Nanobody variants against a clostridial thioredoxin

The target is a thioredoxin from Clostridia: MKVINEAEFANEVKDGLVLVDFYADWCGPCKMLSPLLEEINSEDENIKIVKVNVDNSQFLANYFDIKSIPTLVLLKDGQFIHRLTGFRPKSVIKKLISQGK

The starting binder is a 119-residue nanobody (VHH): QWQLVESGGGLVQAGGSLRLSCTASGFTFSSYNMGWYRQTAGNEREWVAYIRSSGSALYADSVKGRFTISRDNAKNTVYLQMNSLKPEDTAVYYCATSNERYTFLFDYWGQGTPVTVSS

The site on the target is mostly helical. One stretch supplies Glu6, Phe9, Ala10, Val13 and Lys14, and another supplies Gln58, Phe59, Leu60, Asn62, Tyr63 and Phe64. Asp77 and Gly78 in a loop and Gln79 in a strand complete it. Residues are numbered sequentially along each chain, without an antibody numbering scheme.

Every structure here is computed, and every verdict on binding comes from a predicted score for the interface, with nothing measured. Each mutant makes one change to the current lead, the best design so far. At first that is the starting design, which has no reliable placement on the target.

1. Y102N, in the binder's CDR3 loop, leaves predicted binding about the same. The nanobody cannot be placed with confidence with either tyrosine or asparagine here, so there are no contacts to compare. The starting design remains the lead.

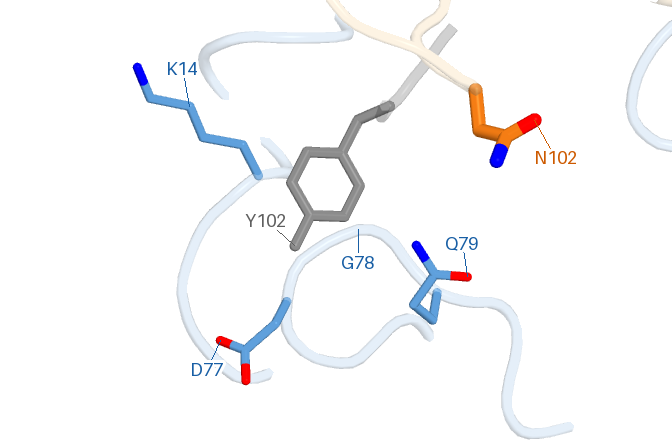
Y102N, with the old side chain in gray, the new one in orange, and target Lys14, Asp77, Gly78 and Gln79 in blue. Only one of the repeated predictions is pictured each time, with dashes for its possible hydrogen bonds; the text counts only contacts that most of the models share.

2. T103P, one step along CDR3, makes the modelled interaction much stronger. A well-defined complex now appears, with the proline resting against target Tyr63. Proline restricts the backbone and offers a nonpolar ring to aromatic neighbours, so it may both shape the loop and improve packing. This mutant becomes the current lead.

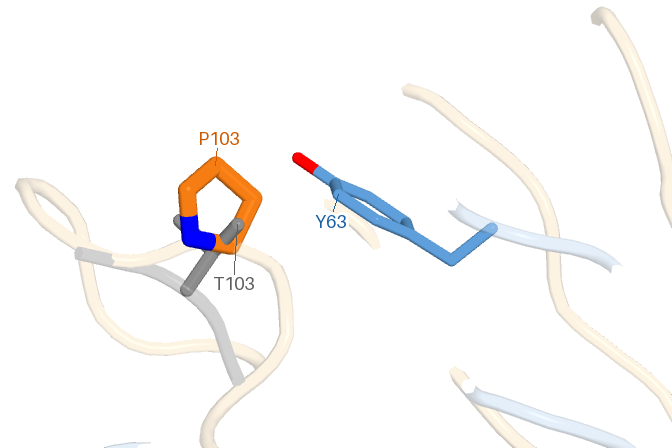
T103P beside target Tyr63.

3. F104M, also in CDR3, is predicted to impair binding severely. The lead's Phe104 sits among target Phe9, Ala10, Val13, Phe59, Tyr63 and Phe64. Methionine keeps Phe9 and Tyr63 and picks up Leu60, but loses the rest. A slim, flexible chain probably fills this hydrophobic patch less well than a flat ring.

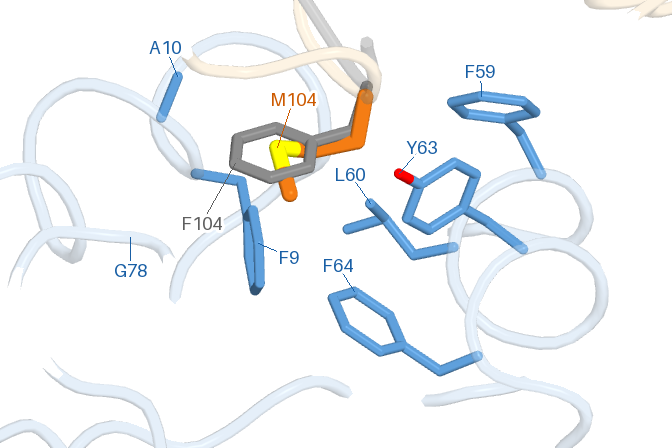
F104M among target Phe9, Ala10, Phe59, Leu60, Tyr63 and Phe64.

4. Y50S, in CDR2, is far inferior by the score. The binder's Tyr50 lies against target Phe59 and Tyr63, and with serine there is no longer a dependable pose. Serine is presumably too short to replace that aromatic packing.

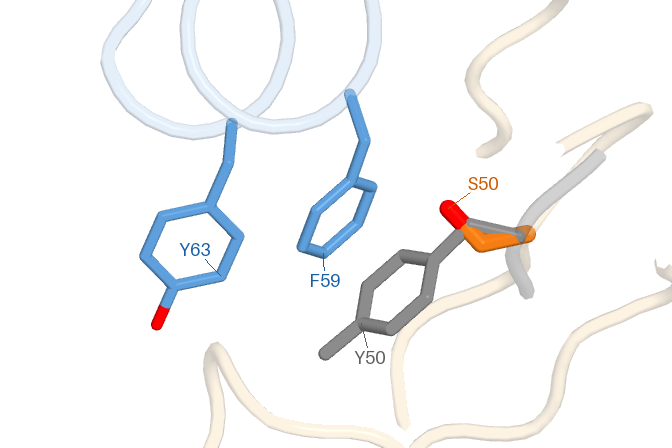
Y50S with target Phe59 and Tyr63.

5. With Y102R in CDR3, the modelled interaction gets much weaker. In the current lead, Tyr102 leans on target Lys14 and Gly78, whereas arginine finds no lasting partner. Placing a positive charge near Lys14 may add to the cost of the lost packing.

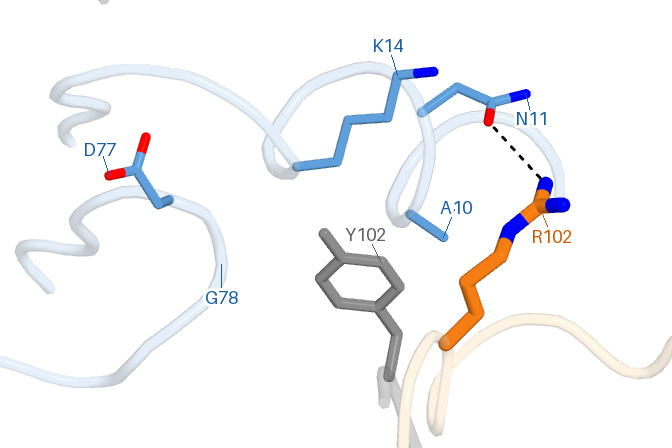
Y102R near target Ala10, Asn11, Lys14, Asp77 and Gly78.

6. F104N sharply weakens the modelled interaction. The phenylalanine's contacts with both helical stretches give way to an uncertain placement of the whole binder. A small polar amide is likely a poor match for so nonpolar a surface.

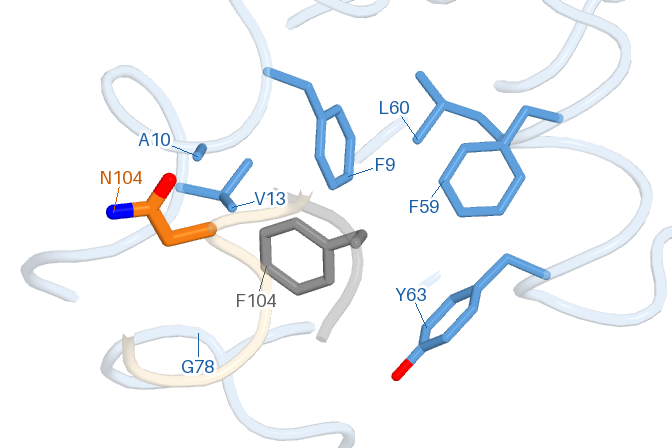
F104N laid onto the earlier design's pose, with target Phe9, Val13, Phe59 and Tyr63.

7. F106Y, later in CDR3, is predicted to impair binding greatly. Both rings pack against target Phe59, so the contacts do not explain the drop. The added hydroxyl may be hard to accommodate, and the lead keeps Phe106.

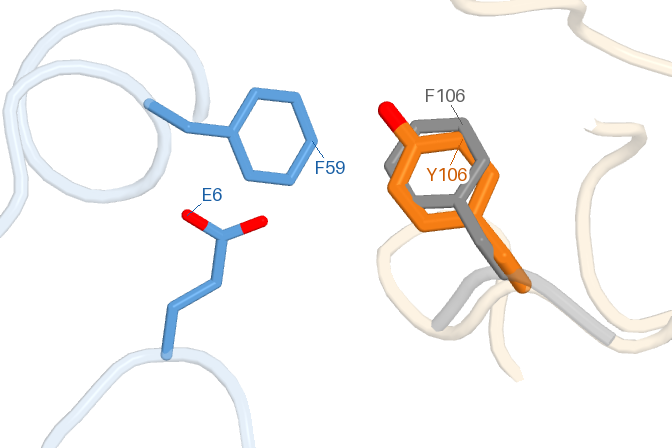
F106Y beside target Glu6 and Phe59.

8. By the score, F104L is far inferior to the lead. Leucine retains target Phe9, Phe59, Tyr63 and Phe64 and adds Leu60, but misses Ala10 and Val13. Elsewhere, binder Leu58 gains contact with target Tyr63, while binder Tyr102 loses target Gly78. Hydrophobicity alone seems insufficient at 104, where a ring's reach and shape may matter.

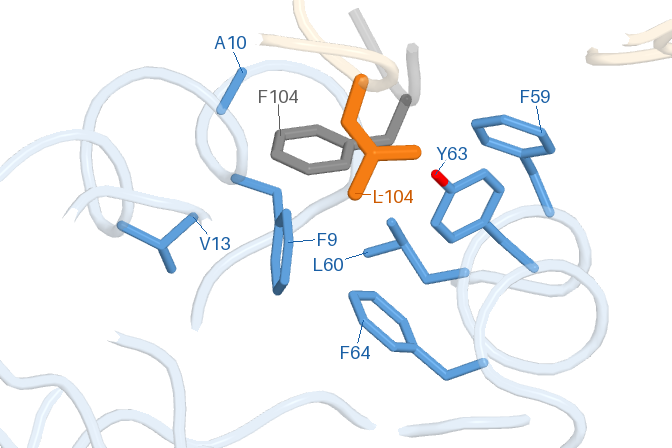
F104L among target Phe9, Ala10, Val13, Phe59, Leu60, Tyr63 and Phe64.

9. F106W makes the modelled interaction weaker. Tryptophan meets target Phe59 just as phenylalanine does, and its extra bulk brings no new partner. Taken with the tyrosine result, this suggests that the position does not welcome additions to a plain phenyl ring.

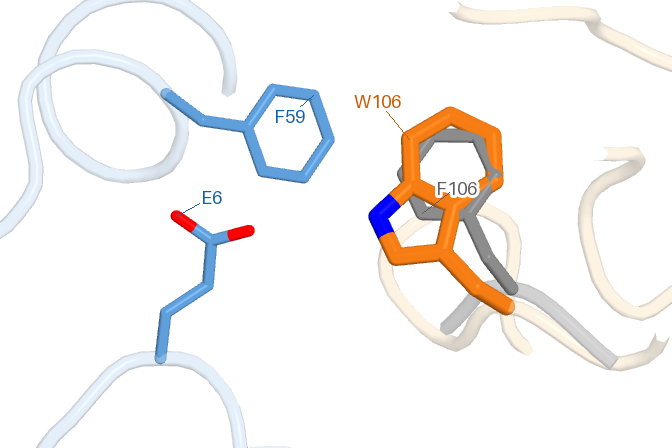
F106W beside target Glu6 and Phe59.

10. R101H, in CDR3, is predicted to impair binding. Arginine only grazes target Asp77 and Gln79, and histidine brushes Gln79 alone. Arginine's length or its charge near Asp77 could help, but such faint contacts are thin evidence.

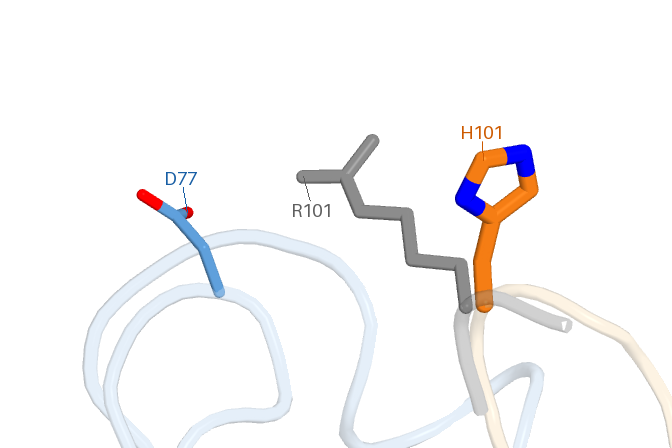
R101H near target Asp77.

11. Y50W comes out inferior by the score. Tryptophan preserves the CDR2 packing against target Phe59 and Tyr63, so no lost partner accounts for the result. The larger ring system may simply fit them less comfortably.

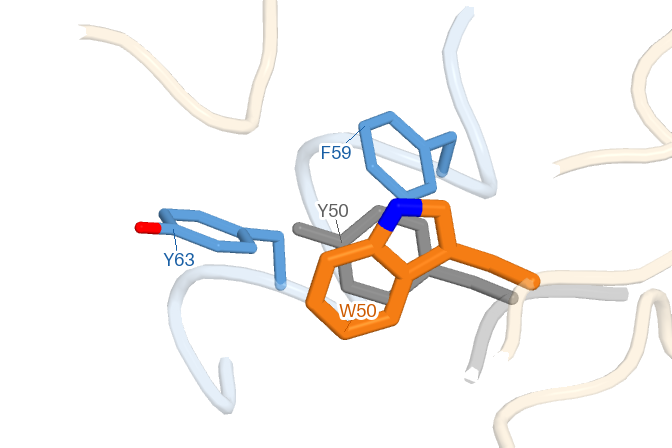
Y50W with target Phe59 and Tyr63.

12. F104Y is predicted to improve binding. Tyrosine keeps the ring's contacts with target Phe9, Ala10, Val13, Phe59, Tyr63 and Phe64, and adds a hydrogen bond to the backbone of target Gly78. The gain plausibly comes from a hydroxyl that finds a partner without disturbing the packing. This change joins T103P in the current lead.

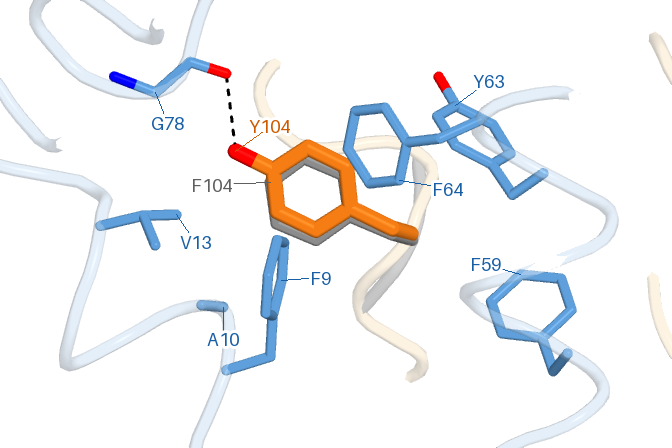
F104Y among target Phe9, Ala10, Val13, Phe59, Tyr63, Phe64 and Gly78.

13. S98A, near the start of CDR3, makes the modelled interaction stronger. Neither serine nor alanine touches the target consistently, so the contacts offer no explanation. An indirect effect on how the loop sits is possible. Ala98 is carried forward with Pro103 and Tyr104.

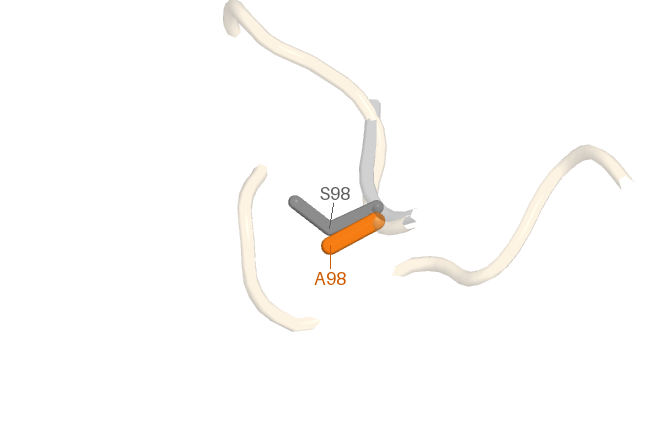
S98A, with no target residue close enough to be drawn.

14. After Y104I, the modelled interaction is much weaker. Isoleucine still meets target Phe9, Ala10, Phe59 and Tyr63, but gives up Val13, Phe64 and the hydrogen bond to Gly78. Like leucine and methionine, it appears unable to stand in for an aromatic ring.

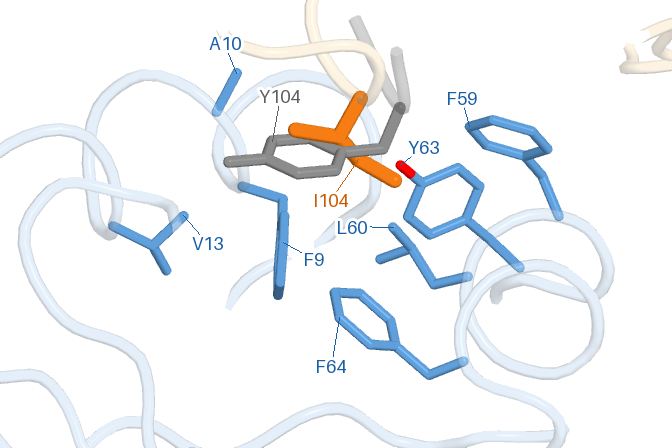
Y104I among target Phe9, Ala10, Val13, Phe59, Tyr63 and Phe64.

15. Y102M is about level with the lead by the score. Methionine keeps the contact with target Lys14 and loses Gly78, while binder Arg101 gains a hydrogen bond to the backbone of target Asp77. The loss and gain may offset each other. The lead retains Tyr102.

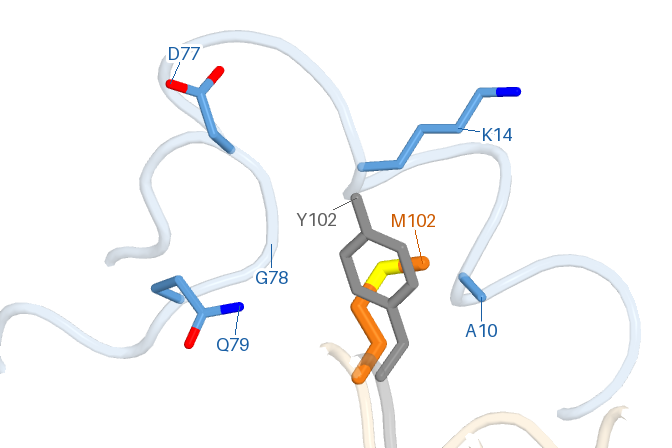
Y102M near target Ala10, Lys14, Asp77, Gly78 and Gln79.

16. Y102F makes little difference to predicted binding. Phenylalanine rests on target Lys14 and Gly78 as tyrosine does, which suggests that the hydroxyl contributes little here. The change is not carried forward.

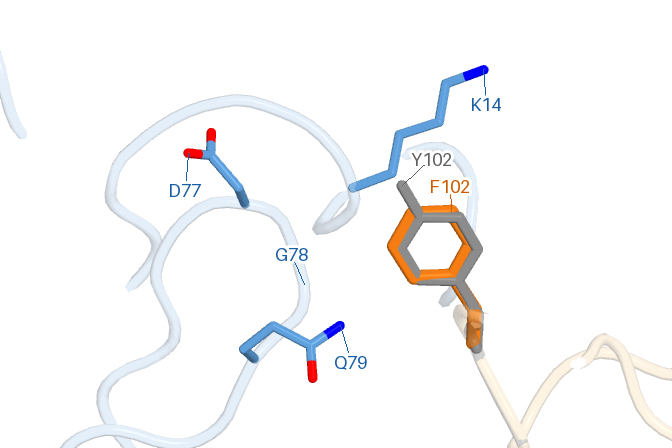
Y102F near target Lys14, Asp77, Gly78 and Gln79.

17. Y50F weakens the modelled interaction. The ring still lies against target Phe59 and Tyr63, and only the hydroxyl is gone. That group seems to matter at this position, although it shows no hydrogen bond to the target and its role is unclear.

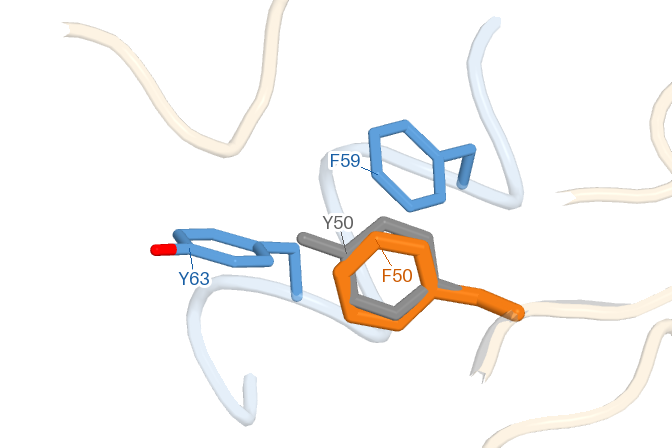
Y50F with target Phe59 and Tyr63.

18. Y50D is predicted to impair binding heavily. Where tyrosine packs against target Phe59 and Tyr63, aspartate leaves the binder without a reliable position. It lacks a ring, as serine does, and its charge probably suits these aromatic neighbours poorly.

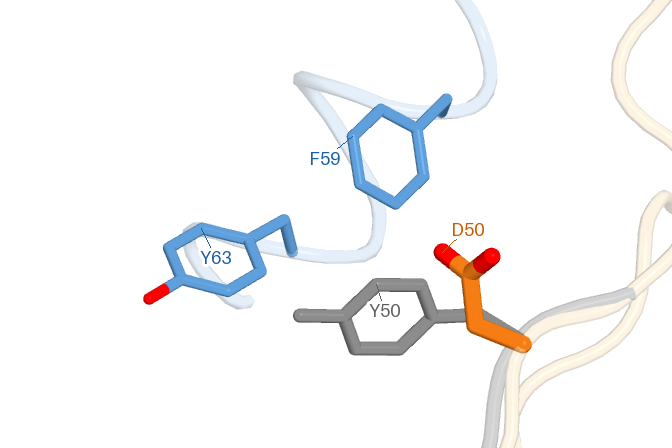
Y50D laid onto the earlier design's pose, with target Phe59 and Tyr63.

19. Y104N is far inferior by the score. The change removes the ring that spans the target's hydrophobic patch and the hydroxyl that reaches Gly78, and the pose becomes uncertain. As with F104N, asparagine appears too small and polar for the spot.

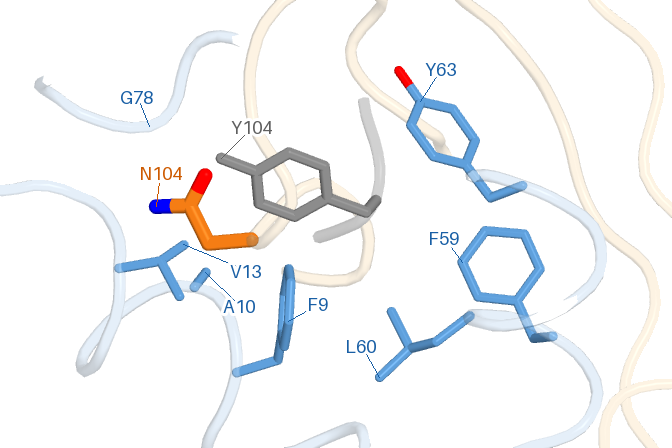
Y104N laid onto the earlier design's pose, with target Phe9, Val13, Phe59, Tyr63 and Gly78.

The best design overall is mutant 13, which combines S98A, T103P and F104Y. It is far superior to the start by the score, and its interface is predicted with confidence.

Its sequence is: QWQLVESGGGLVQAGGSLRLSCTASGFTFSSYNMGWYRQTAGNEREWVAYIRSSGSALYADSVKGRFTISRDNAKNTVYLQMNSLKPEDTAVYYCATANERYPYLFDYWGQGTPVTVSS

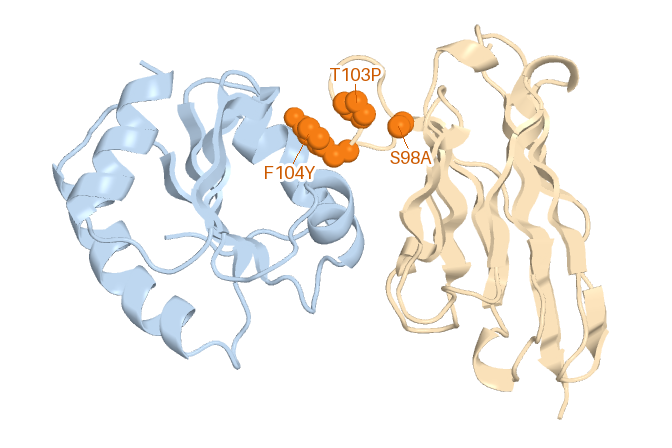
The whole final complex, with the target in pale blue, the binder in pale orange, and side chains that differ from the start as orange spheres.

In this complex, several untested binder positions also take part. Leu105 in CDR3 touches target Ala10, and Leu58 in CDR2 meets target Asn62. From the framework, Tyr37 packs against and hydrogen-bonds to target Glu6, Trp47 lies on target Gln58, Phe59 and Asn62, and the backbone of Asp61 hydrogen-bonds to target Gln58.

For this target, the predictions favor a binder that covers the hydrophobic patch around Phe9, Phe59 and Tyr63 with well-fitted rings. Binder position 104 is central and needs an aromatic side chain, preferably tyrosine, which also reaches the backbone of target Gly78. Around it, they favor proline at 103, phenylalanine at 106 and tyrosine at 50. Alanine is preferred to serine at 98, and arginine to histidine at 101, for less clear reasons. Position 102 is more tolerant, with tyrosine, phenylalanine and methionine doing about equally well beside target Lys14.

The predictions argue against aliphatic or small polar residues at 104, small polar or acidic residues at 50, and arginine at 102. At 50 and 106, even swapping one aromatic residue for another weakens the modelled interaction, although the same target residues stay in contact.